User: I want to learn what makes a nanobody sit better on its target, a DUF968 domain-containing protein. Here are the starting sequences, numbered sequentially along each chain rather than by an antibody scheme.
Target: MHLTNLAKKPPVGFKTGKPKKNKKYLDKIRQMPCCVCQRFGENQQSPTTAHHPIHERFGTEKVADEKAIPLCEGHHQGLWDQSKIAIHKEPKLWQETYGADYSYS
Starting nanobody: QVQLQESGGGLVQSGGSLRLSCAASRNISDLKATGWYRQAPGNQRELVASIYSTGYTRYVDSVKGRFTISRDIAENTVYLQMNSLNPEDTAVYYCKGFRQVGVSFDSYWGKGTQVTVSS

The two are predicted to dock like this:
Amino acid sequence: MHLTNLAKKPPVGFKTGKPKKNKKYLDKIRQMPCCVCQRFGENQQSPTTAHHPIHERFGTEKVADEKAIPLCEGHHQGLWDQSKIAIHKEPKLWQETYGADYSYS
Amino acid sequence: QVQLQESGGGLVQSGGSLRLSCAASRNISDLKATGWYRQAPGNQRELVASIYSTGYTRYVDSVKGRFTISRDIAENTVYLQMNSLNPEDTAVYYCKGFRQVGVSFDSYWGKGTQVTVSS
């Protein structure tokens, strides 16, 4: 008598909706000038970081690395460069002042 | 389209003051930002001061405390009050406006006004 056990595989594809990481792309972004500083002619006062857009949310999906935009630390987090309006401190004021973050793609 | 016209330039002695005006052809509340730029001969055009639709202002370090950007929405005009002028402030001063159209930005330059500061 031969007994067979069948293990169920979890579904694939439908439960892994998060975007693939792209470190090479983010490293490229970090080497670019801040897009807000460039658009408005402001002097950049801090190194560029990669910002994943937060305006016009993508529902529960995480924003792909390829949609990241270059923001100096002052326009991004504003933790040590306090010379700018930081999007993570004042996201609505930032949008009113500079336009939606996704418009910089 | 937005047309910008600068006025108020001229010749002034060192230590003196001038007020530049930038009149816009449409409501300045429709501009996301308006800025003053200057260009001396042989140099690149540089930002001097800007005012955003939110009221936020920015200045380059060399003019802080001496220059003040402001706006009068009713007159559709942006001003640059320039105090304690020195010969290094000599340049053509340009007004630049930024208008958001959907997800895009258009920008518009005025024709410029000469400021000359004699020693």
């Amino acid at each position: 008598m031969h007994l067979t056990n069948l293990a169920k595989k979890p579904p694939v594809g439908f439960k892994t909706g998060k975007p693939k990481k792209n470190k090479k792309y983010l490293d490229k972004i970090r080497q670019m000038p801040c897009c807000v500083c460039q658009r408005f002619g402001e002097n950049q006062q801090s190194p560029t970081t990669a910002h994943h857009p937060i305006h016009e949310r993508f529902g529960t999906e995480k924003v792909a690395d390829e949609k990241a935009i270059p923001l100096c630390e002052g326009h991004h987090q504003g933790l040590w460069d306090q010379s700018k309006i930081a999007i993570h401190k004042e996201p609505k004021l930032w949008q009113e002042t500079y336009g939606a973050d996704y418009s910089y793609s | 389209q937005v047309q910008l016209q600068e006025s108020g330039g001229g010749l002034v002695q060192s230590g003196g003051s001038l007020r530049l005006s930038c009149a816009a052809s449409r409501n300045i509340s429709d501009l996301k930002a308006t800025g003053w730029y200057r260009q001396a001969p042989g140099n690149q055009r540089e930002l001097v001061a800007s005012i955003y639709s939110t009221g936020y202002t920015r200045y380059v370090d060399s003019v802080k405390g001496r220059f003040t950007i402001s706006r009068d929405i009713a007159e559709n005009t942006v001003y640059l009050q320039m105090n304690s002028l020195n010969p290094e402030d000599t340049a053509v001063y340009y007004c630049k406006g930024f208008r958001q159209v959907g997800v895009s930005f258009d920008s518009y330059w005025g024709k410029g006004t000469q400021v000359t500061v004699s020693s």
How does the starting design sit?

Advisor: Every structure and binding effect we discuss is computed; none has been measured in a laboratory. In the model, the nanobody's loops surround the target's Phe40. Ala33 in CDR1, Tyr52 in CDR2, and Phe98 and Phe105 in CDR3 all pack on it, and framework Tyr37 hydrogen-bonds to its backbone. Framework Leu47 packs on the target's Gly41. Lys32 in CDR1 hydrogen-bonds to the backbone of the target's Glu96. The rest of CDR2 covers the neighboring surface: Thr54 reaches Leu93, Glu96 and Thr97, Tyr56 reaches Ser83 and Ile85, and Arg58 pairs with Glu42.

User: Take Y52I first. Imagine a version that differs from the starting design only there. How would its affinity compare?

Advisor: The binder's Tyr52 packs on the target's Phe40, Thr97 and Tyr98, and hydrogen-bonds to Glu42. With isoleucine, the predicted affinity is far lower, so the starting design stays the best so far. The model no longer gives a reliable placement, so there are no new contacts to read. A likely reason is that isoleucine has neither the aromatic ring nor the hydroxyl group.

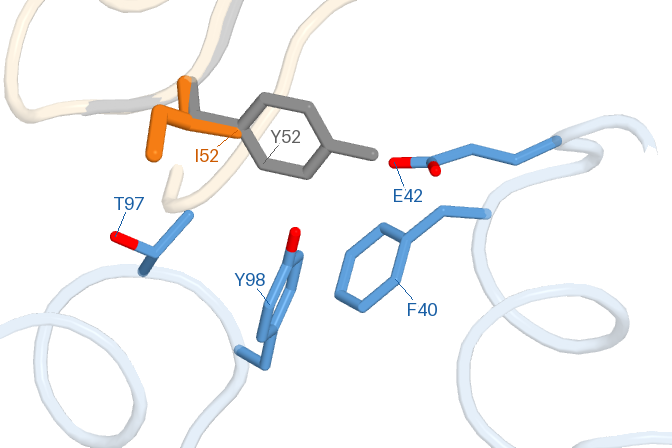
Y52I laid onto the earlier design's pose, with the old side chain gray, the new one orange, and the target's Phe40, Glu42, Thr97 and Tyr98 blue. In every panel, a dashed line is a polar contact in that particular model; the text counts only contacts that most of the models share.

User: Next, A33I/S53E/Y56H, made together. What is the impact on binding strength?

Advisor: Ala33 packs on the target's Phe40, Ser53 in CDR2 only grazes Glu96, and Tyr56 packs on Ile85 and hydrogen-bonds to the backbone of Ser83. Predicted binding strength drops sharply, and none of the three is kept. The interface can't be modelled with confidence. Glutamate at 53 would put a negative charge near the target's Glu96, which may hurt, but the step can't separate the three substitutions.

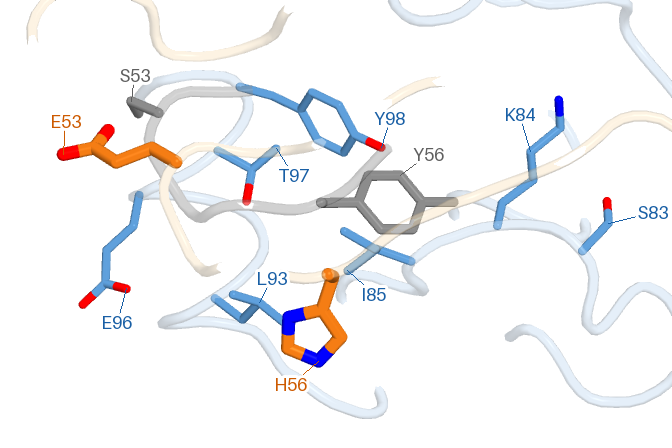
Y56H and S53E near the target's Ser83, Lys84, Ile85, Leu93, Glu96, Thr97 and Tyr98.

User: Could R58K give the binder a tighter hold on the target?

Advisor: Arg58, in CDR2, packs on the target's Glu42 and forms a salt bridge with it. It also hydrogen-bonds to the backbone of Ser83, while lying near the like-charged Lys84. The prediction is yes, a tighter hold, so R58K is carried forward. Lys58 still packs on Glu42 and bonds to Ser83's backbone, but the salt bridge is no longer seen. Nearby, the binder's Tyr56 gains packing on Thr97 and loses its own bond to Ser83. These contacts don't clearly explain the gain.

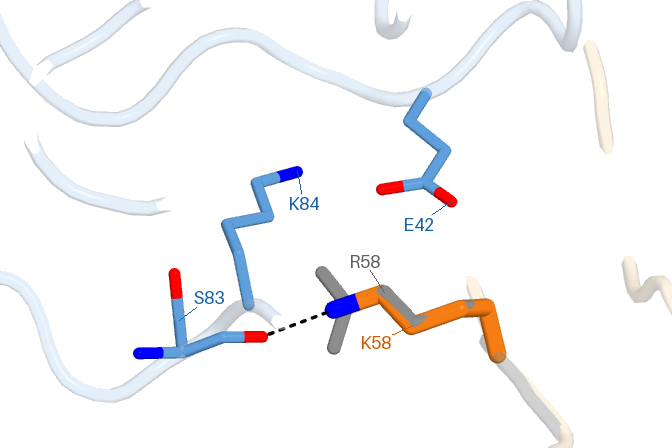
R58K beside the target's Glu42, Ser83 and Lys84.

User: Now K32I/Y52F/K58Y on the best design so far. Does this disrupt association with the target?

Advisor: The binder's Lys32 holds the backbone of Glu96, Tyr52 packs on Phe40, Thr97 and Tyr98 and bonds to Glu42, and Lys58 works at Glu42 and Ser83. The model expects severe disruption, and the best design is unchanged. With no dependable pose, the new contacts are unknown. Isoleucine and phenylalanine both give up side-chain hydrogen bonding, a possible cause, but the blame can't be divided.

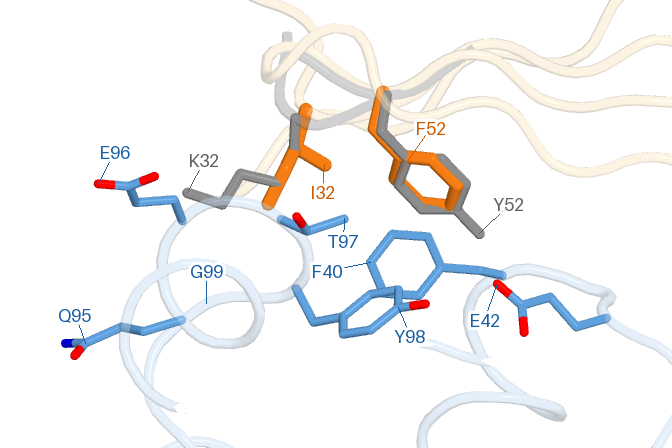
Y52F and K32I near the target's Phe40, Glu42, Gln95, Glu96, Thr97, Tyr98 and Gly99.

User: Suppose the version differs by K32I/Y52F/F105W instead. How does its affinity compare?

Advisor: The first two positions have the contacts just described, and Phe105 in CDR3 packs on the target's Arg39 and Phe40. Predicted affinity is again far lower than that of the best design so far, which stands. The complex isn't placed reliably. The same two polar groups are lost at 32 and 52, but this step alone can't say which substitution matters.

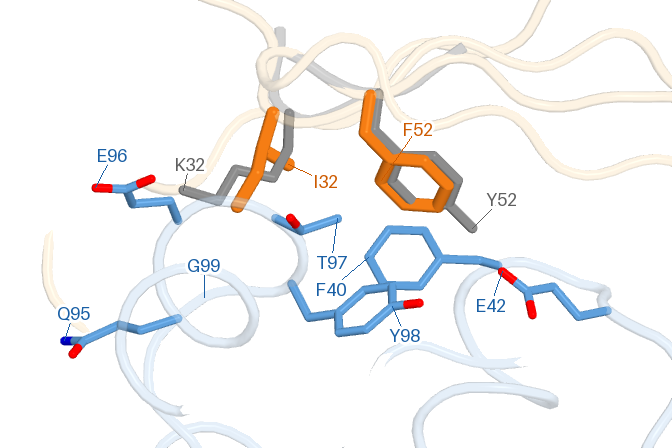
Y52F and K32I near the target's Phe40, Glu42, Gln95, Glu96, Thr97, Tyr98 and Gly99.

User: What does T34V/K58N/Q100L do to binding strength?

Advisor: Thr34 in CDR1 has no steady contact with the target. Lys58 packs on Glu42 and bonds to the backbone of Ser83, and Gln100 in CDR3 lightly touches Gly99 and Ser103. Binding strength is predicted to decrease, plainly but not drastically, and nothing is kept. Asn58 still packs on Glu42 but loses the Ser83 bond, perhaps because its side chain is shorter. Leu100 has no steady contact, while the binder's Phe105 gains packing on Tyr98. The three effects remain entangled.

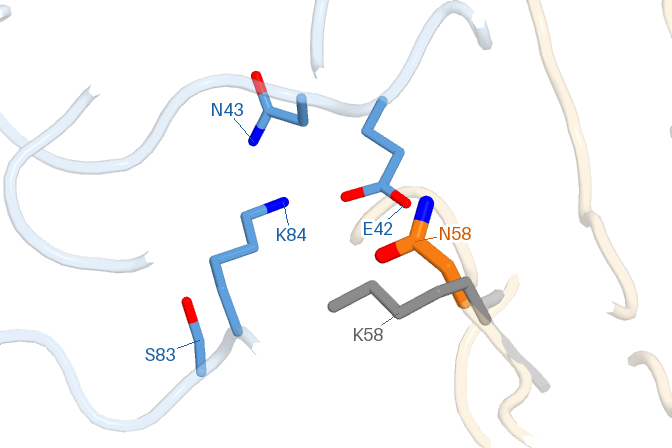
K58N beside the target's Glu42, Asn43, Ser83 and Lys84.

User: Could S53A/T54N/F105Y tighten the hold?

Advisor: Ser53 only brushes the target's Glu96. Thr54 does more, packing on Leu93, Glu96 and Thr97 and hydrogen-bonding to Thr97, while Phe105 packs on Arg39 and Phe40. The prediction is no, a much looser hold, and the best design so far remains. The model finds no trustworthy arrangement. Asparagine lacks threonine's methyl group, which may weaken the packing at 54, though the other two changes could equally be responsible.

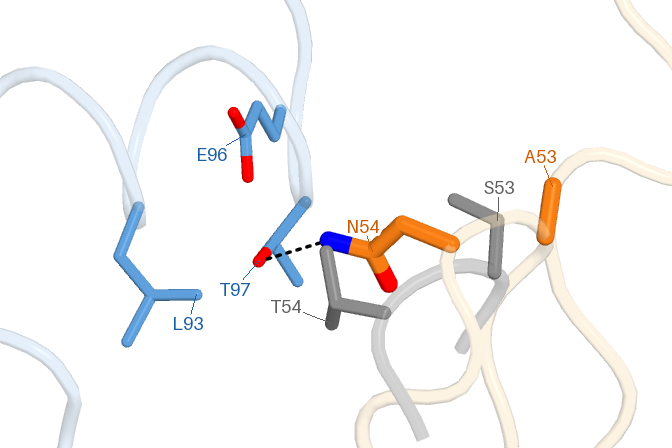
T54N and S53A near the target's Leu93, Glu96 and Thr97.

User: Does Y52K/S53R/Q100E disrupt association?

Advisor: Tyr52 has its packing on Phe40, Thr97 and Tyr98 and its bond to Glu42, whereas Ser53 and Gln100 make only faint contacts. Yes, association is predicted to be badly disrupted, and none of these substitutions is carried forward. The new contacts can't be read with any confidence. Lysine could attract Glu42, but it has no aromatic ring to set against Phe40 and Tyr98, a plausible weakness in a step whose parts aren't separated.

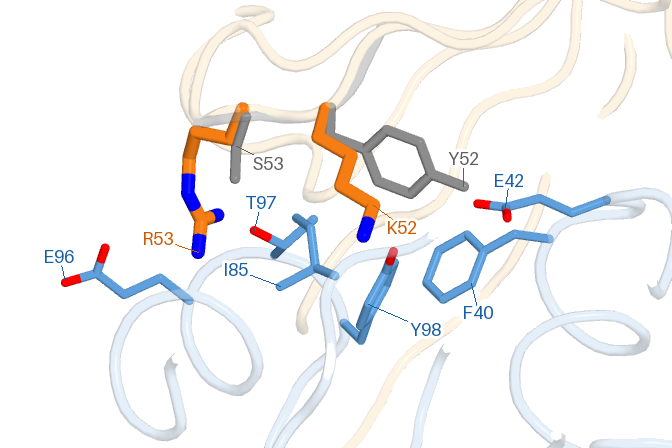
Y52K and S53R laid onto the earlier design's pose, near the target's Phe40, Glu42, Ile85, Glu96, Thr97 and Tyr98.

User: Consider F105W alone. How would its affinity compare with the best design so far?

Advisor: Phe105 packs on the target's Arg39 and Phe40. Predicted affinity is comparable, roughly unchanged, so the substitution isn't adopted. Trp105 keeps both contacts and adds packing on Tyr98. One large aromatic side chain replaces another, which probably explains why so little changes.

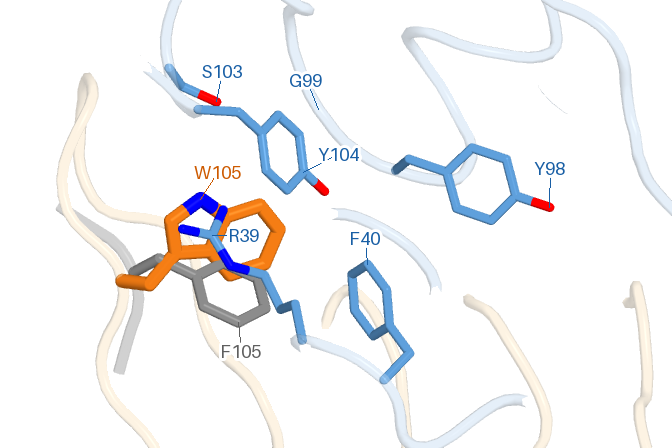
F105W near the target's Arg39, Phe40, Tyr98, Gly99, Ser103 and Tyr104.

User: And K32I/F105W together: what is the impact on binding strength?

Advisor: Lys32 hydrogen-bonds to the backbone of Glu96, and Phe105 packs on Arg39 and Phe40. Binding strength is predicted to fall a long way, so the best design holds its place. No dependable pose emerges. Since F105W alone is about neutral in this same design, suspicion falls on K32I, or on the pairing.

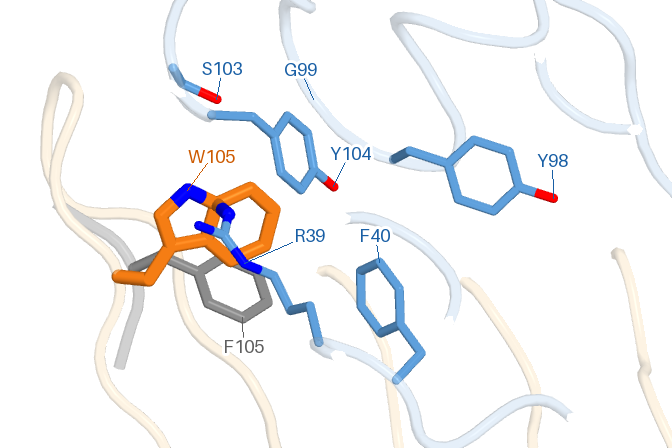
F105W near the target's Arg39, Phe40, Tyr98, Gly99, Ser103 and Tyr104.

User: Then K32I by itself. Could it give a tighter hold?

Advisor: It replaces the lysine that bonds to the backbone of the target's Glu96. The prediction is no, a far looser hold, and Lys32 stays. The model can't place the variant confidently. Here the effect is isolated: in this design, K32I is harmful by itself. Isoleucine's side chain can't form the hydrogen bond, which is the likely reason.

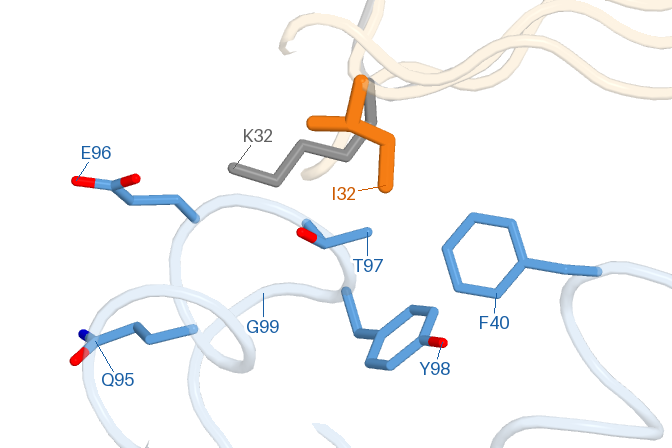
K32I laid onto the earlier design's pose, near the target's Phe40, Gln95, Glu96, Thr97, Tyr98 and Gly99.

User: Does K32P/T54L/Y56F disrupt association?

Advisor: Lys32 bonds to Glu96's backbone, Thr54 packs on Leu93, Glu96 and Thr97 and bonds to Thr97, and Tyr56 now packs on Ile85 and Thr97. Yes, the model predicts heavy disruption, and all three substitutions are dropped. It offers no reliable interface to inspect. Proline and leucine each remove a side chain that was hydrogen-bonding, which may contribute, but the step can't show how much.

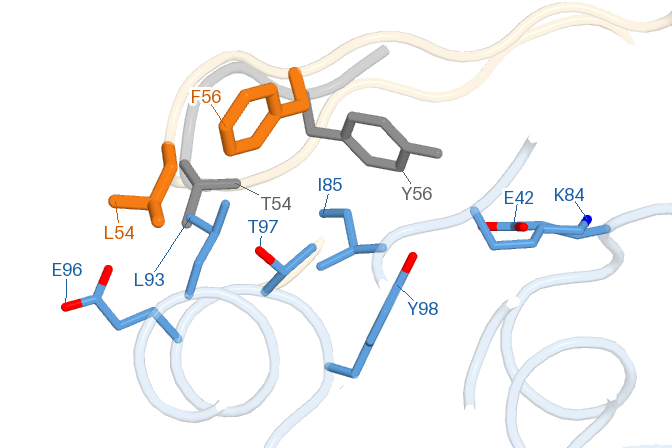
Y56F and T54L laid onto the earlier design's pose, near the target's Glu42, Lys84, Ile85, Leu93, Glu96, Thr97 and Tyr98.

User: Imagine only Q100L. How does the affinity compare?

Advisor: Gln100 lightly touches the target's Gly99 and Ser103. Predicted affinity is far lower, and glutamine is retained. Leu100 has no steady contact, although the binder's Phe105 gains packing on Tyr98. Losing a polar side chain near Ser103 may matter, but such faint contacts don't account for so large a drop.

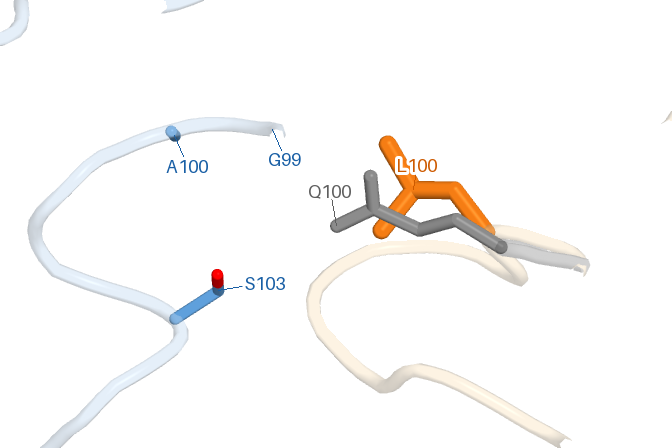
Q100L near the target's Gly99, Ala100 and Ser103.

User: What is the impact of Y52F/K58Y/F98Y?

Advisor: Tyr52 packs on Phe40, Thr97 and Tyr98 and bonds to Glu42, Lys58 packs on Glu42 and bonds to Ser83's backbone near Lys84, and Phe98 packs on Phe40. Binding strength is predicted to increase, and all three are carried forward. Phe52 keeps its packing but loses the Glu42 bond. Tyr58 still packs on Glu42 and now bonds to the backbone of Asn43. Tyr98 keeps Phe40 and bonds to the backbone of Arg39, while the binder's Leu47 gains packing on Glu42. Removing a positive charge near the target's Lys84 may help, but the credit is shared.

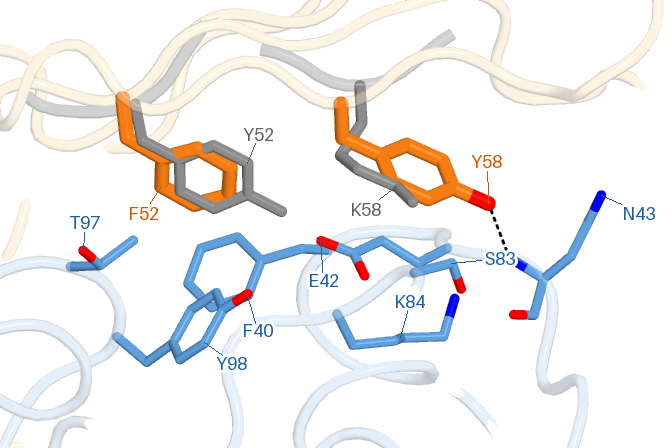
Y52F and K58Y near the target's Phe40, Glu42, Asn43, Ser83, Lys84, Thr97 and Tyr98.

User: On that new background, could K32I/S53R tighten the hold?

Advisor: Lys32 bonds to the backbone of Glu96, and Ser53 barely meets the same residue. The prediction is yes, a tighter hold, and both substitutions are kept. Ile32 now packs on the target's Thr97 and Tyr98, and Arg53 touches Glu96 only lightly. The binder's Gln100 gains a hydrogen bond to Ser103, while its Tyr98 loses the one to Arg39. Arginine's positive charge near Glu96 may compensate for the lost lysine, but neither substitution is tested alone here.

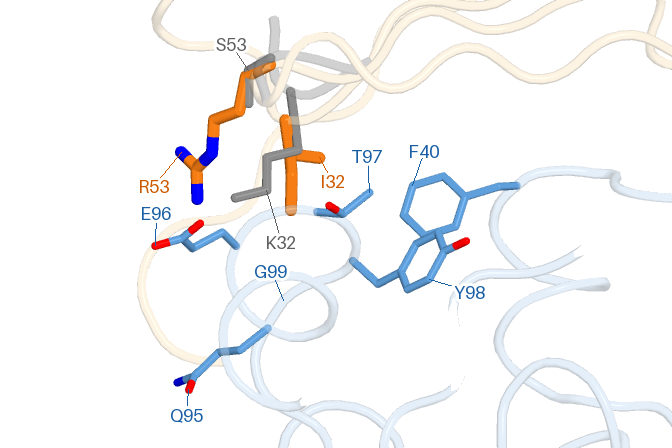
K32I and S53R near the target's Phe40, Gln95, Glu96, Thr97, Tyr98 and Gly99.

User: Does T34V/F105W disrupt association?

Advisor: Thr34 has no steady target contact, and Phe105 packs on Arg39 and Phe40. No, association is predicted to be about unaffected, and neither substitution is adopted. Val34 still makes no steady contact. Trp105 keeps its partners and adds Tyr104, while the binder's Ile32 shifts its packing from Thr97 and Tyr98 to Phe40. Gains and losses of packing may roughly cancel.

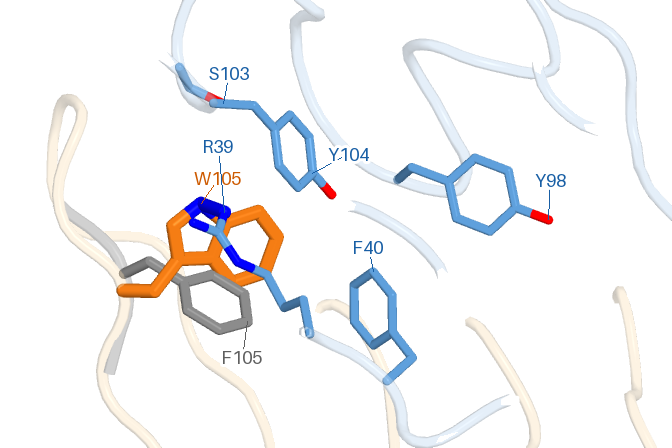
F105W near the target's Arg39, Phe40, Tyr98, Ser103 and Tyr104.

User: Now Y56H/Q100L/F105W. How would the affinity compare with the best design so far?

Advisor: Tyr56 packs on Ile85 and Thr97, Gln100 hydrogen-bonds to Ser103, and Phe105 packs on Arg39 and Phe40. Predicted affinity is higher, and all three are carried forward. His56 keeps both contacts, and Leu100 packs on Ser103. Trp105 adds Tyr104 and hydrogen-bonds to Ser103, at both its side chain and its backbone. The binder's Ile32 also reaches Phe40, and its Val103 packs on Ser103. Tryptophan's larger, polar-edged ring may help, but the three substitutions aren't separated.

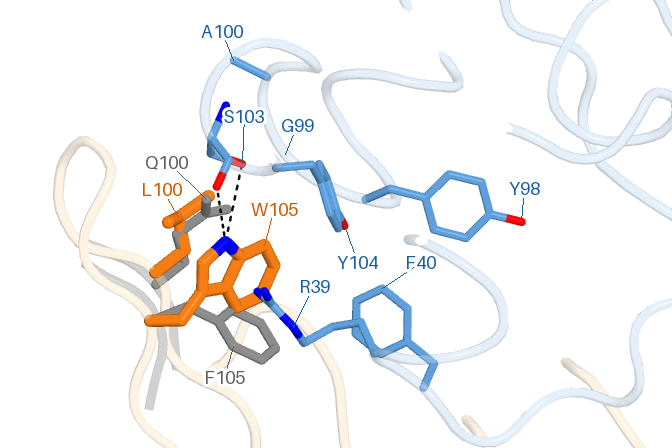
F105W and Q100L near the target's Arg39, Phe40, Tyr98, Gly99, Ala100, Ser103 and Tyr104.

User: Which design is best overall, and what does this target want from a binder?

Advisor: The best overall is the one from that step, predicted to bind far better than the starting design.
Final nanobody: QVQLQESGGGLVQSGGSLRLSCAASRNISDLIATGWYRQAPGNQRELVASIFRTGHTYYVDSVKGRFTISRDIAENTVYLQMNSLNPEDTAVYYCKGYRLVGVSWDSYWGKGTQVTVSS

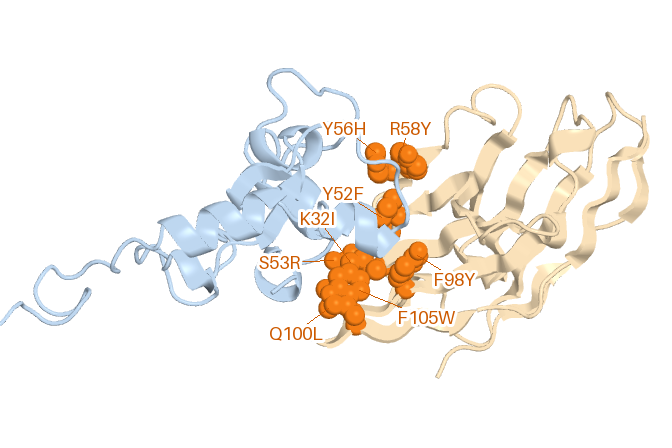
The whole final complex, with the target pale blue, the binder pale orange, and the side chains that differ from the start shown as orange spheres.

The predictions favor an aromatic cluster around the target's Phe40. Position 52 wants a flat aromatic: phenylalanine works in the final background, isoleucine fails alone, and lysine fails in company. Position 105 accepts phenylalanine or tryptophan, while tyrosine appears only in a failed combination. Position 98 can be phenylalanine or tyrosine.

Around that core, threonine at 54 both packs and hydrogen-bonds, and every combination replacing it does badly. Position 58 favors a side chain that covers Glu42 and finds a backbone partner; tyrosine does so without adding charge near Lys84. At 53, arginine ends up bonded to Glu96's backbone in the final model, whereas glutamate there looks risky.

Context matters as much as chemistry. K32I and Q100L are each predicted to be harmful alone in an earlier design, yet both belong to the final one. Y56H likewise appears in both a failed and a successful combination. The predictions therefore favor keeping Lys32 or Gln100 until the surrounding contacts can make up for their loss, and retesting a rejected substitution when the background changes.